Mutations in a minibinder designed against a Bacillus PemK/MazF family toxin

The starting design is a helical minibinder of 68 residues with no reliably predicted position on its target, a PemK/MazF family toxin from a Bacillus type II toxin-antitoxin system. All structures and binding effects described here are computed rather than measured.

Target sequence: MKDEEINREIASEVRNADQGDFFFAKSRAHNGKISKRPVFIVGKNGYSNDADVIVCNCTSNTDRISSYDVPIEGMIKKTVVRTNKLHTISRNSLLFRIEVDLPTETLDQIFMLCMDAVSPK

Starting design: MNEEDKELMRKLAEALEKIDDPNSKKLARKIRRLLVVVDDDEEISEEDFFSAAGASKGDVEYIKEKLQ

Predicted structure:
């Protein structure tokens, strides 16, 4: 009973996923193994329910920090958004929306660094 | 997660749902959402589990306190 409600909620979240959302998502690691991790949706949909989304990876691996890494607060682990690790994934790789409450300043920084990362030198 | 660990987390969510407190019910919802997407053969640490569910440090402390 509750699993059916949860599945409907998740399906709706995936259908409505848009720029500014954090999602738990499937991605393929370079060793070929599927892993699940938070992503930030940075790209706009080209049309309603676009089959692909443009995302940045989030990681708790802070051994190496770059000028493109934006720390986010409130998570159990220290987490950064890697704004220069942009890629496209299938909407079907999205698992569920993560409620992340960021200050406007932090969101602005994420978008500014994403733009900088793809700007000509 | 193996089935034994999944059942433990289901019981945790059920217990949290019975507490007359909105934070407990919200946390139970986060746990149930993660259980829907976690594969049987997937190993996941407690920290990664709660992080993936969108739980905060405060949420984890709350769970541990309520389970004593």
């Amino acid at each position: 009973m509750k699993d059916e409600e949860i599945n409907r909620e998740i399906a709706s979240e995936v259908r409505n996923a848009d720029q500014g959302d954090f999602f738990f998502a499937k991605s393929r690691a370079h060793n070929g193994k599927i892993s699940k991790r938070p992503v930030f949706i940075v790209g706009k949909n080209g049309y309603s329910n676009d089959a692909d989304v443009i995302v940045c990876n989030c990681t708790s691996n802070t051994d190496r920090i770059s000028s493109y890494d934006v720390p986010i607060e409130g998570m159990i682990k220290k987490t950064v958004v890697r704004t220069n690790k942009l890629h496209t994934i299938s909407r079907n790789s999205l698992l569920f929306r993560i409620e992340v409450d960021l200050p406007t300043e932090t969101l602005d920084q994420i978008f500014m660094l994403c733009m900088d990362a793809v700007s000509p030198k | 997660m193996n089935e034994e660990d999944k059942e433990l987390m289901r019981k945790l969510a059920e217990a949290l749902e019975k507490i007359d407190d909105p934070n407990s019910k919200k946390l139970a919802r986060k746990i149930r959402r993660l259980l829907v997407v976690v594969d049987d053969d997937e190993e996941i640490s407690e920290e990664d589990f709660f992080s993936a569910a969108g739980a905060s440090k405060g949420d984890v402390e709350y769970i541990k306190e309520k389970l004593q």

Each mutant is compared with the parent sequence, meaning the best design up to that point.

1. Applied to the starting design, E17R, V37T and D39H are predicted to be detrimental to binding. They reverse a charge in helix 1, add a hydroxyl in helix 2 and remove an acid from a loop. Neither design docks reliably, so contacts cannot explain the decline.

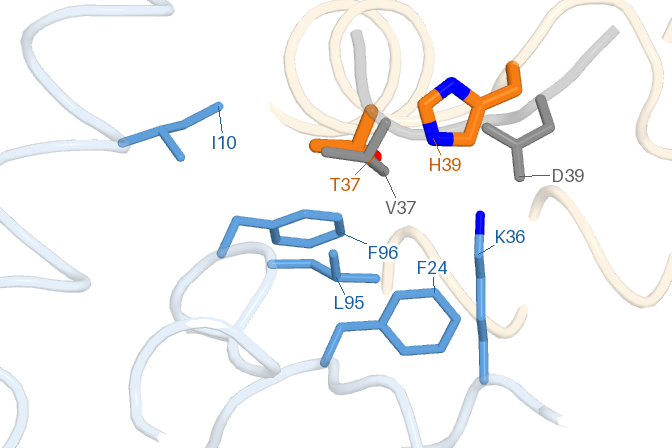
V37T and D39H near target F24, K36 and F96, with old side chains gray, new ones orange and target residues blue. These views use one predicted model apiece and draw its polar contacts as dashes; the text counts only contacts that most of the models share.

2. K57I, compared with the parent sequence, produces roughly equivalent predicted binding. Trading a charge for a branched hydrocarbon in helix 4 leaves the binder's placement uncertain, and K57 stays.

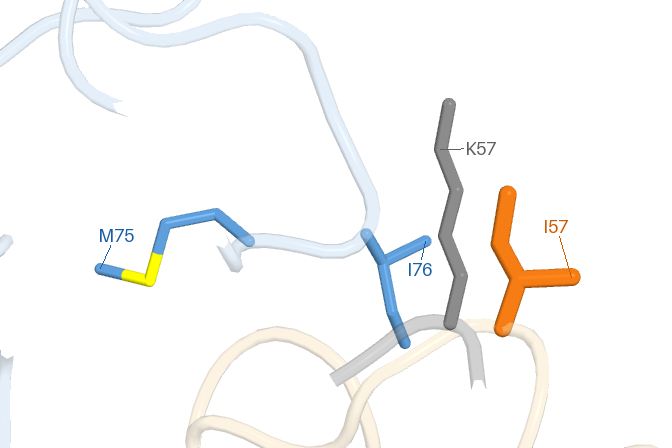
K57I beside target M75 and I76.

3. R33E and V37E in helix 2, with G54Y in a loop, weaken predicted binding. The mutant makes helix 2 more acidic and replaces a flexible glycine with a bulky ring. Without a dependable model of either complex, the cause is unresolved.

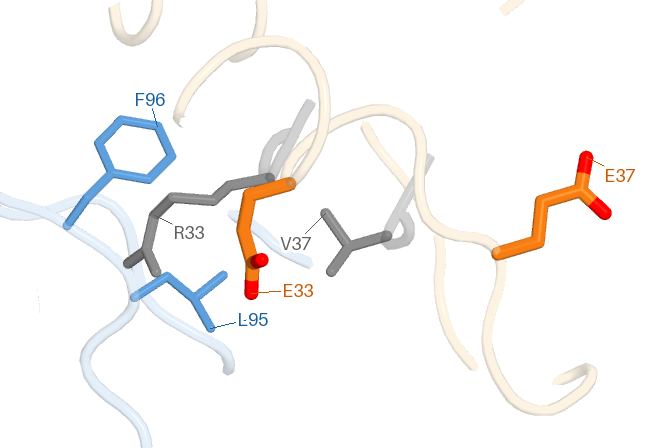
R33E and V37E near target L95 and F96, with the old binder overlaid on the new pose.

4. If the binder takes on D48K, its engagement with the target is expected to stay about the same. This charge reversal in helix 3 establishes no clear binding mode, and the starting design remains the parent sequence.

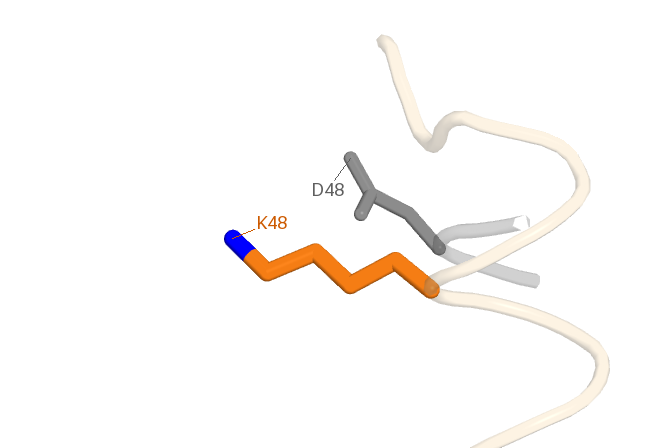
D48K, with the old binder overlaid on the new pose and no target residue close enough to draw.

5. The binder receives R33K, E42D and S51N, and the predicted outcome is an improvement. A defined interface now appears. In helix 2, K33 lies against target E9, I10 and F96 and forms salt bridges with target E9 and E13. Loop residue D42 pairs with target K36, while N51 in helix 3 rests on target I76 and K77 and hydrogen-bonds to their backbone. Each pairing is chemically plausible, but no mutation can be credited alone. All three are carried forward.

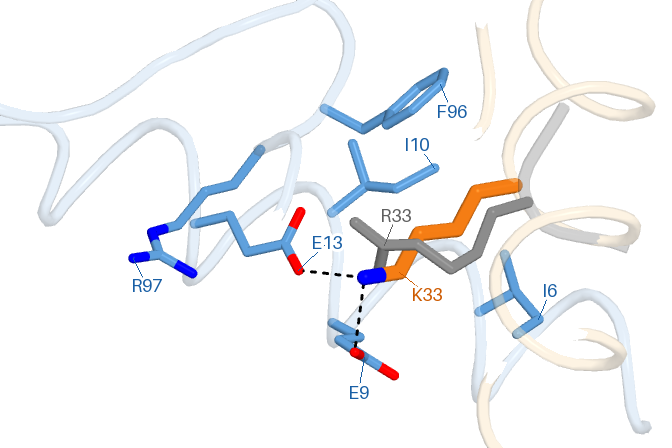
R33K among target E9, I10, E13 and F96.

6. The N51K mutant is predicted to bind less strongly than the parent sequence. Lysine hydrogen-bonds to target S60 but gives up the packing and backbone hydrogen bonds at target I76 and K77, suggesting that a short amide fits this loop better. Elsewhere, binder R29 loses its packing against target E9, and binder R32 approaches the like charge of target K2.

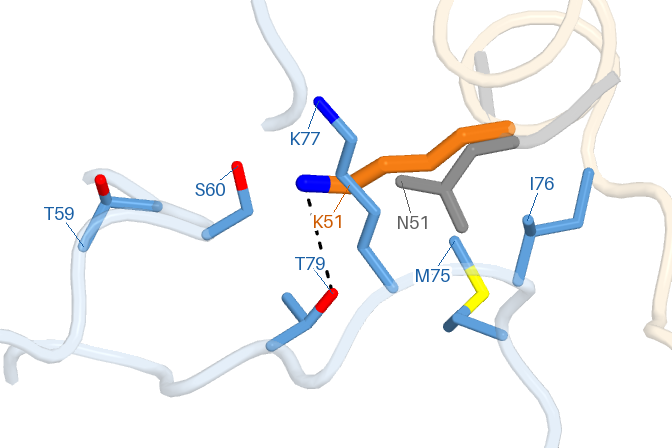
N51K near target S60, I76 and K77.

7. Applied to helix 2, V37Q is predicted to be detrimental to binding. Valine sits against target F24, L95 and F96. Glutamine keeps the L95 contact and makes hydrogen bonds involving target L95 and K36, but leaves both aromatic rings. The polar bonds apparently do not repay the lost hydrophobic packing.

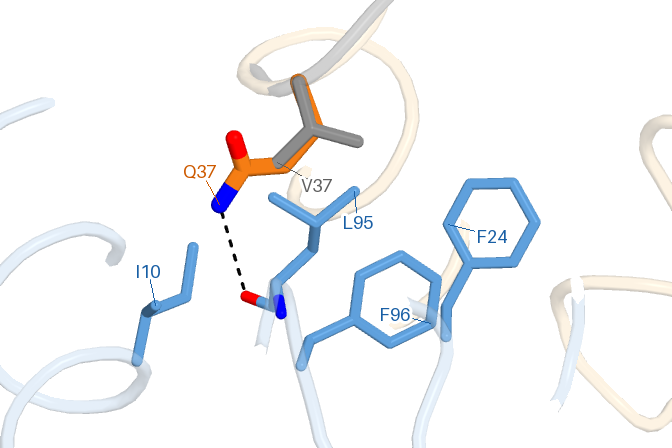
V37Q beside target F24, L95 and F96.

8. V37L, D39A and S56E produce looser predicted binding than the parent sequence, and the binder's position becomes uncertain. D39A removes a loop acid that paired with target K36. Leucine may fit the aromatic patch less well than valine, and S56E puts a charge where serine grazed target G74 and I76. Their individual effects cannot be separated.

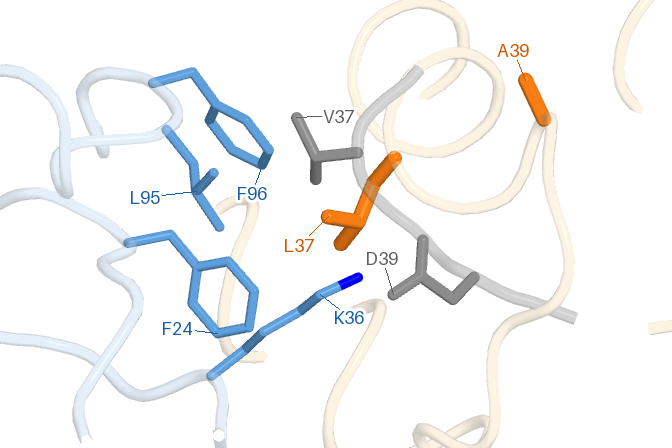
V37L and D39A near target F24, K36, L95 and F96.

9. The loop mutation A55I greatly strengthens predicted binding and is carried forward. Its own contacts do not explain the gain: alanine brushes target G74 and I76, and isoleucine brushes only I76. Elsewhere, binder K26 gains a salt bridge with target E99 and binder D42 gains packing against target K36. The larger side chain may therefore act indirectly, by adjusting how the binder sits.

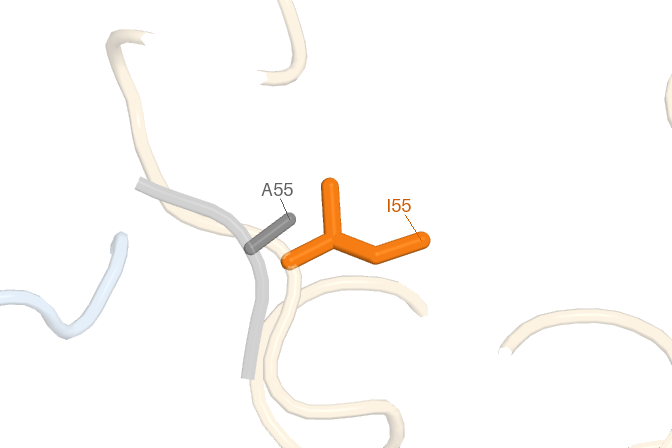
A55I, with no target residue near enough to be shown.

10. If the binder takes on E17L, its predicted engagement is essentially preserved. Neither side chain at this helix 1 position keeps a consistent contact with the target. A new salt bridge between binder R32 and target D3 brings no clear benefit, and E17 stays.

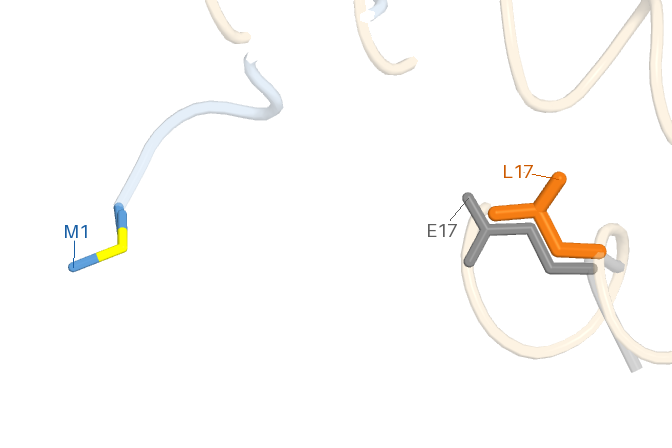
E17L with target M1.

11. The binder receives K33W, E47D and I55L, and the predicted outcome is a steep decline. The complex no longer has a well-defined arrangement. Tryptophan cannot reproduce the salt bridges from K33 to target E9 and E13, which is one plausible cause. However, E47D also shortens a helix 3 side chain that lay against target I76 and K77, and I55L reshapes a position already shown to be sensitive.

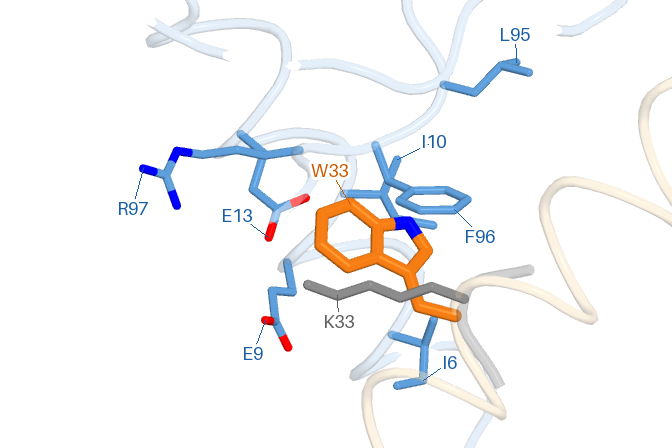
K33W near target E9, I10, E13 and F96, with the mutant overlaid on the earlier design's pose.

12. The L34M mutant is predicted to bind more strongly than the parent sequence and replaces it. Both side chains reach from helix 2 to target F24 and F96. Since the partners are unchanged, the gain may reflect a better fit of the flexible, sulfur-containing methionine against the rings.

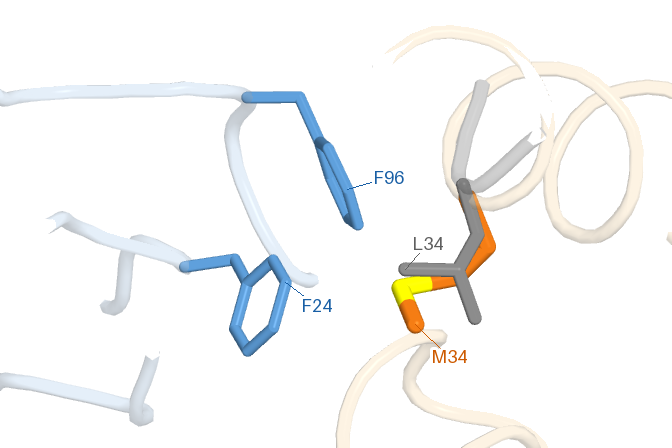
L34M against target F24 and F96.

13. Applied together, V36I, D42N and E47R are predicted to be about neutral for binding. In helix 2, I36 keeps contact with target I6 but not I10, while N42 loses the packing and salt bridge with target K36. R47 still lies against target I76 and K77, and hydrogen-bonds to the I76 backbone as binder N51 ceases to. Binder E17 also gains a salt bridge with target K2. Gains and losses may cancel, and the mutations are not kept.

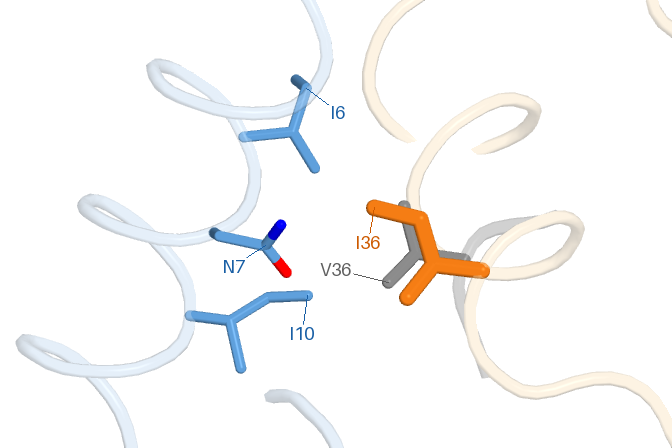
V36I near target I6, N7 and I10.

14. V36A produces predicted binding roughly equivalent to that of the parent sequence. Valine presses against target I6 and I10, whereas alanine only skims these residues and target N7. This packing appears to contribute little, although V36 is retained.

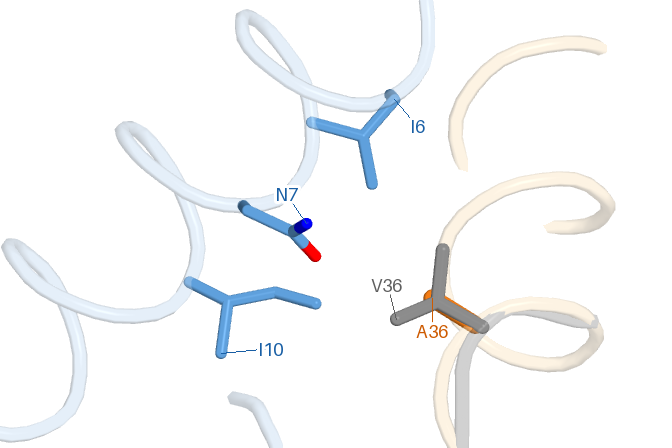
V36A near target I6, N7 and I10.

15. F50E and A52V in helix 3, with K57W in helix 4, greatly weaken predicted binding. F50 and K57 both lay against target I76, and neither replacement does. E50 forms a salt bridge with target K77, but binder D48 loses its own. V52 adds target F96 to the existing contact with target F24. Uncovering target I76 or crowding the aromatic patch could each contribute to the loss.

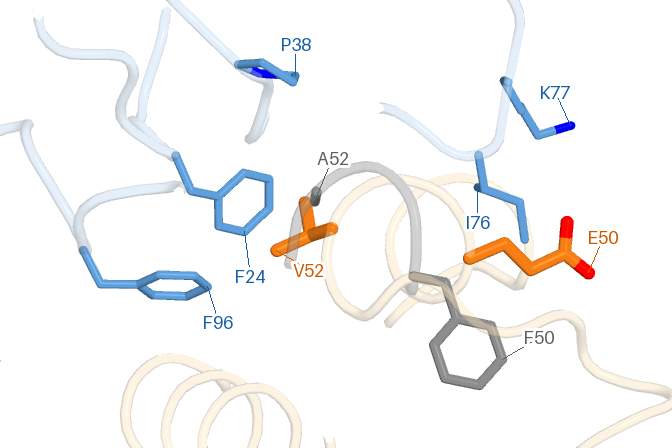
A52V and F50E near target F24, I76, K77 and F96.

16. If the binder takes on V38I, A52G and S56T, its engagement is expected to be enhanced. Loop residue I38 lightly touches target F24 as well as K36, and T56 keeps serine's slight contacts with target G74 and I76. G52 trades packing against target F24 for glancing contacts with target F24, P38, F96 and I98. Binder N51 loses its hydrogen bond to the target I76 backbone. Removing the methyl group at position 52 may let helix 3 settle differently, but no mutant isolates that effect. All three are kept.

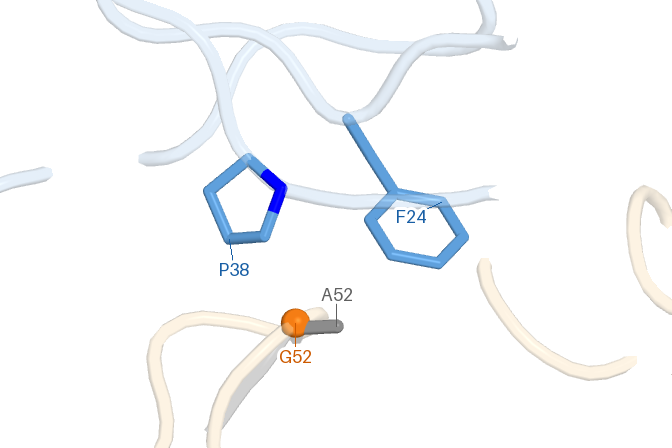
A52G beside target F24 and P38.

Mutant 16 is the best design overall, carrying R33K, L34M, V38I, E42D, S51N, A52G, A55I and S56T. Its predicted binding is far better than that of the starting design, and its interface is modelled with confidence.

Final design: MNEEDKELMRKLAEALEKIDDPNSKKLARKIRKMLVVIDDDDEISEEDFFNGAGITKGDVEYIKEKLQ

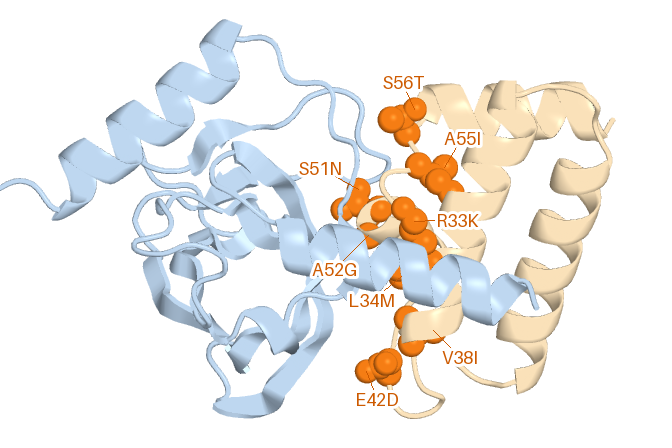
The final complex, with the target pale blue, the binder pale orange and side chains that differ from the start as orange spheres.

Against this target, the predictions favor a hydrophobic center bordered by complementary charges. Binder helix 2 covers target F24 and F96 with a flexible methionine at 34 and a compact valine at 37. Its basic residues meet target acids: K33 pairs with E9 and E13, R29 with E5 and E9, and K26 with E99. Binder acids D39 and D42 meet target K36, and binder D48 meets target K77. Along the target loop from G74 to T79, the models favor a short hydrogen-bonding amide at binder position 51, while binder E47, K57 and V60 cover target I76. Isoleucine is strongly favored over alanine at 55 despite little direct contact, and a very small residue may suit 52. Binder positions 17 and 36 appear more tolerant.

The predictions argue against glutamine at 37 and lysine at 51. Less certainly, because those mutations came in groups, they also argue against removing the charge at 33 or 39, enlarging residue 52, or stripping away the packing around target I76.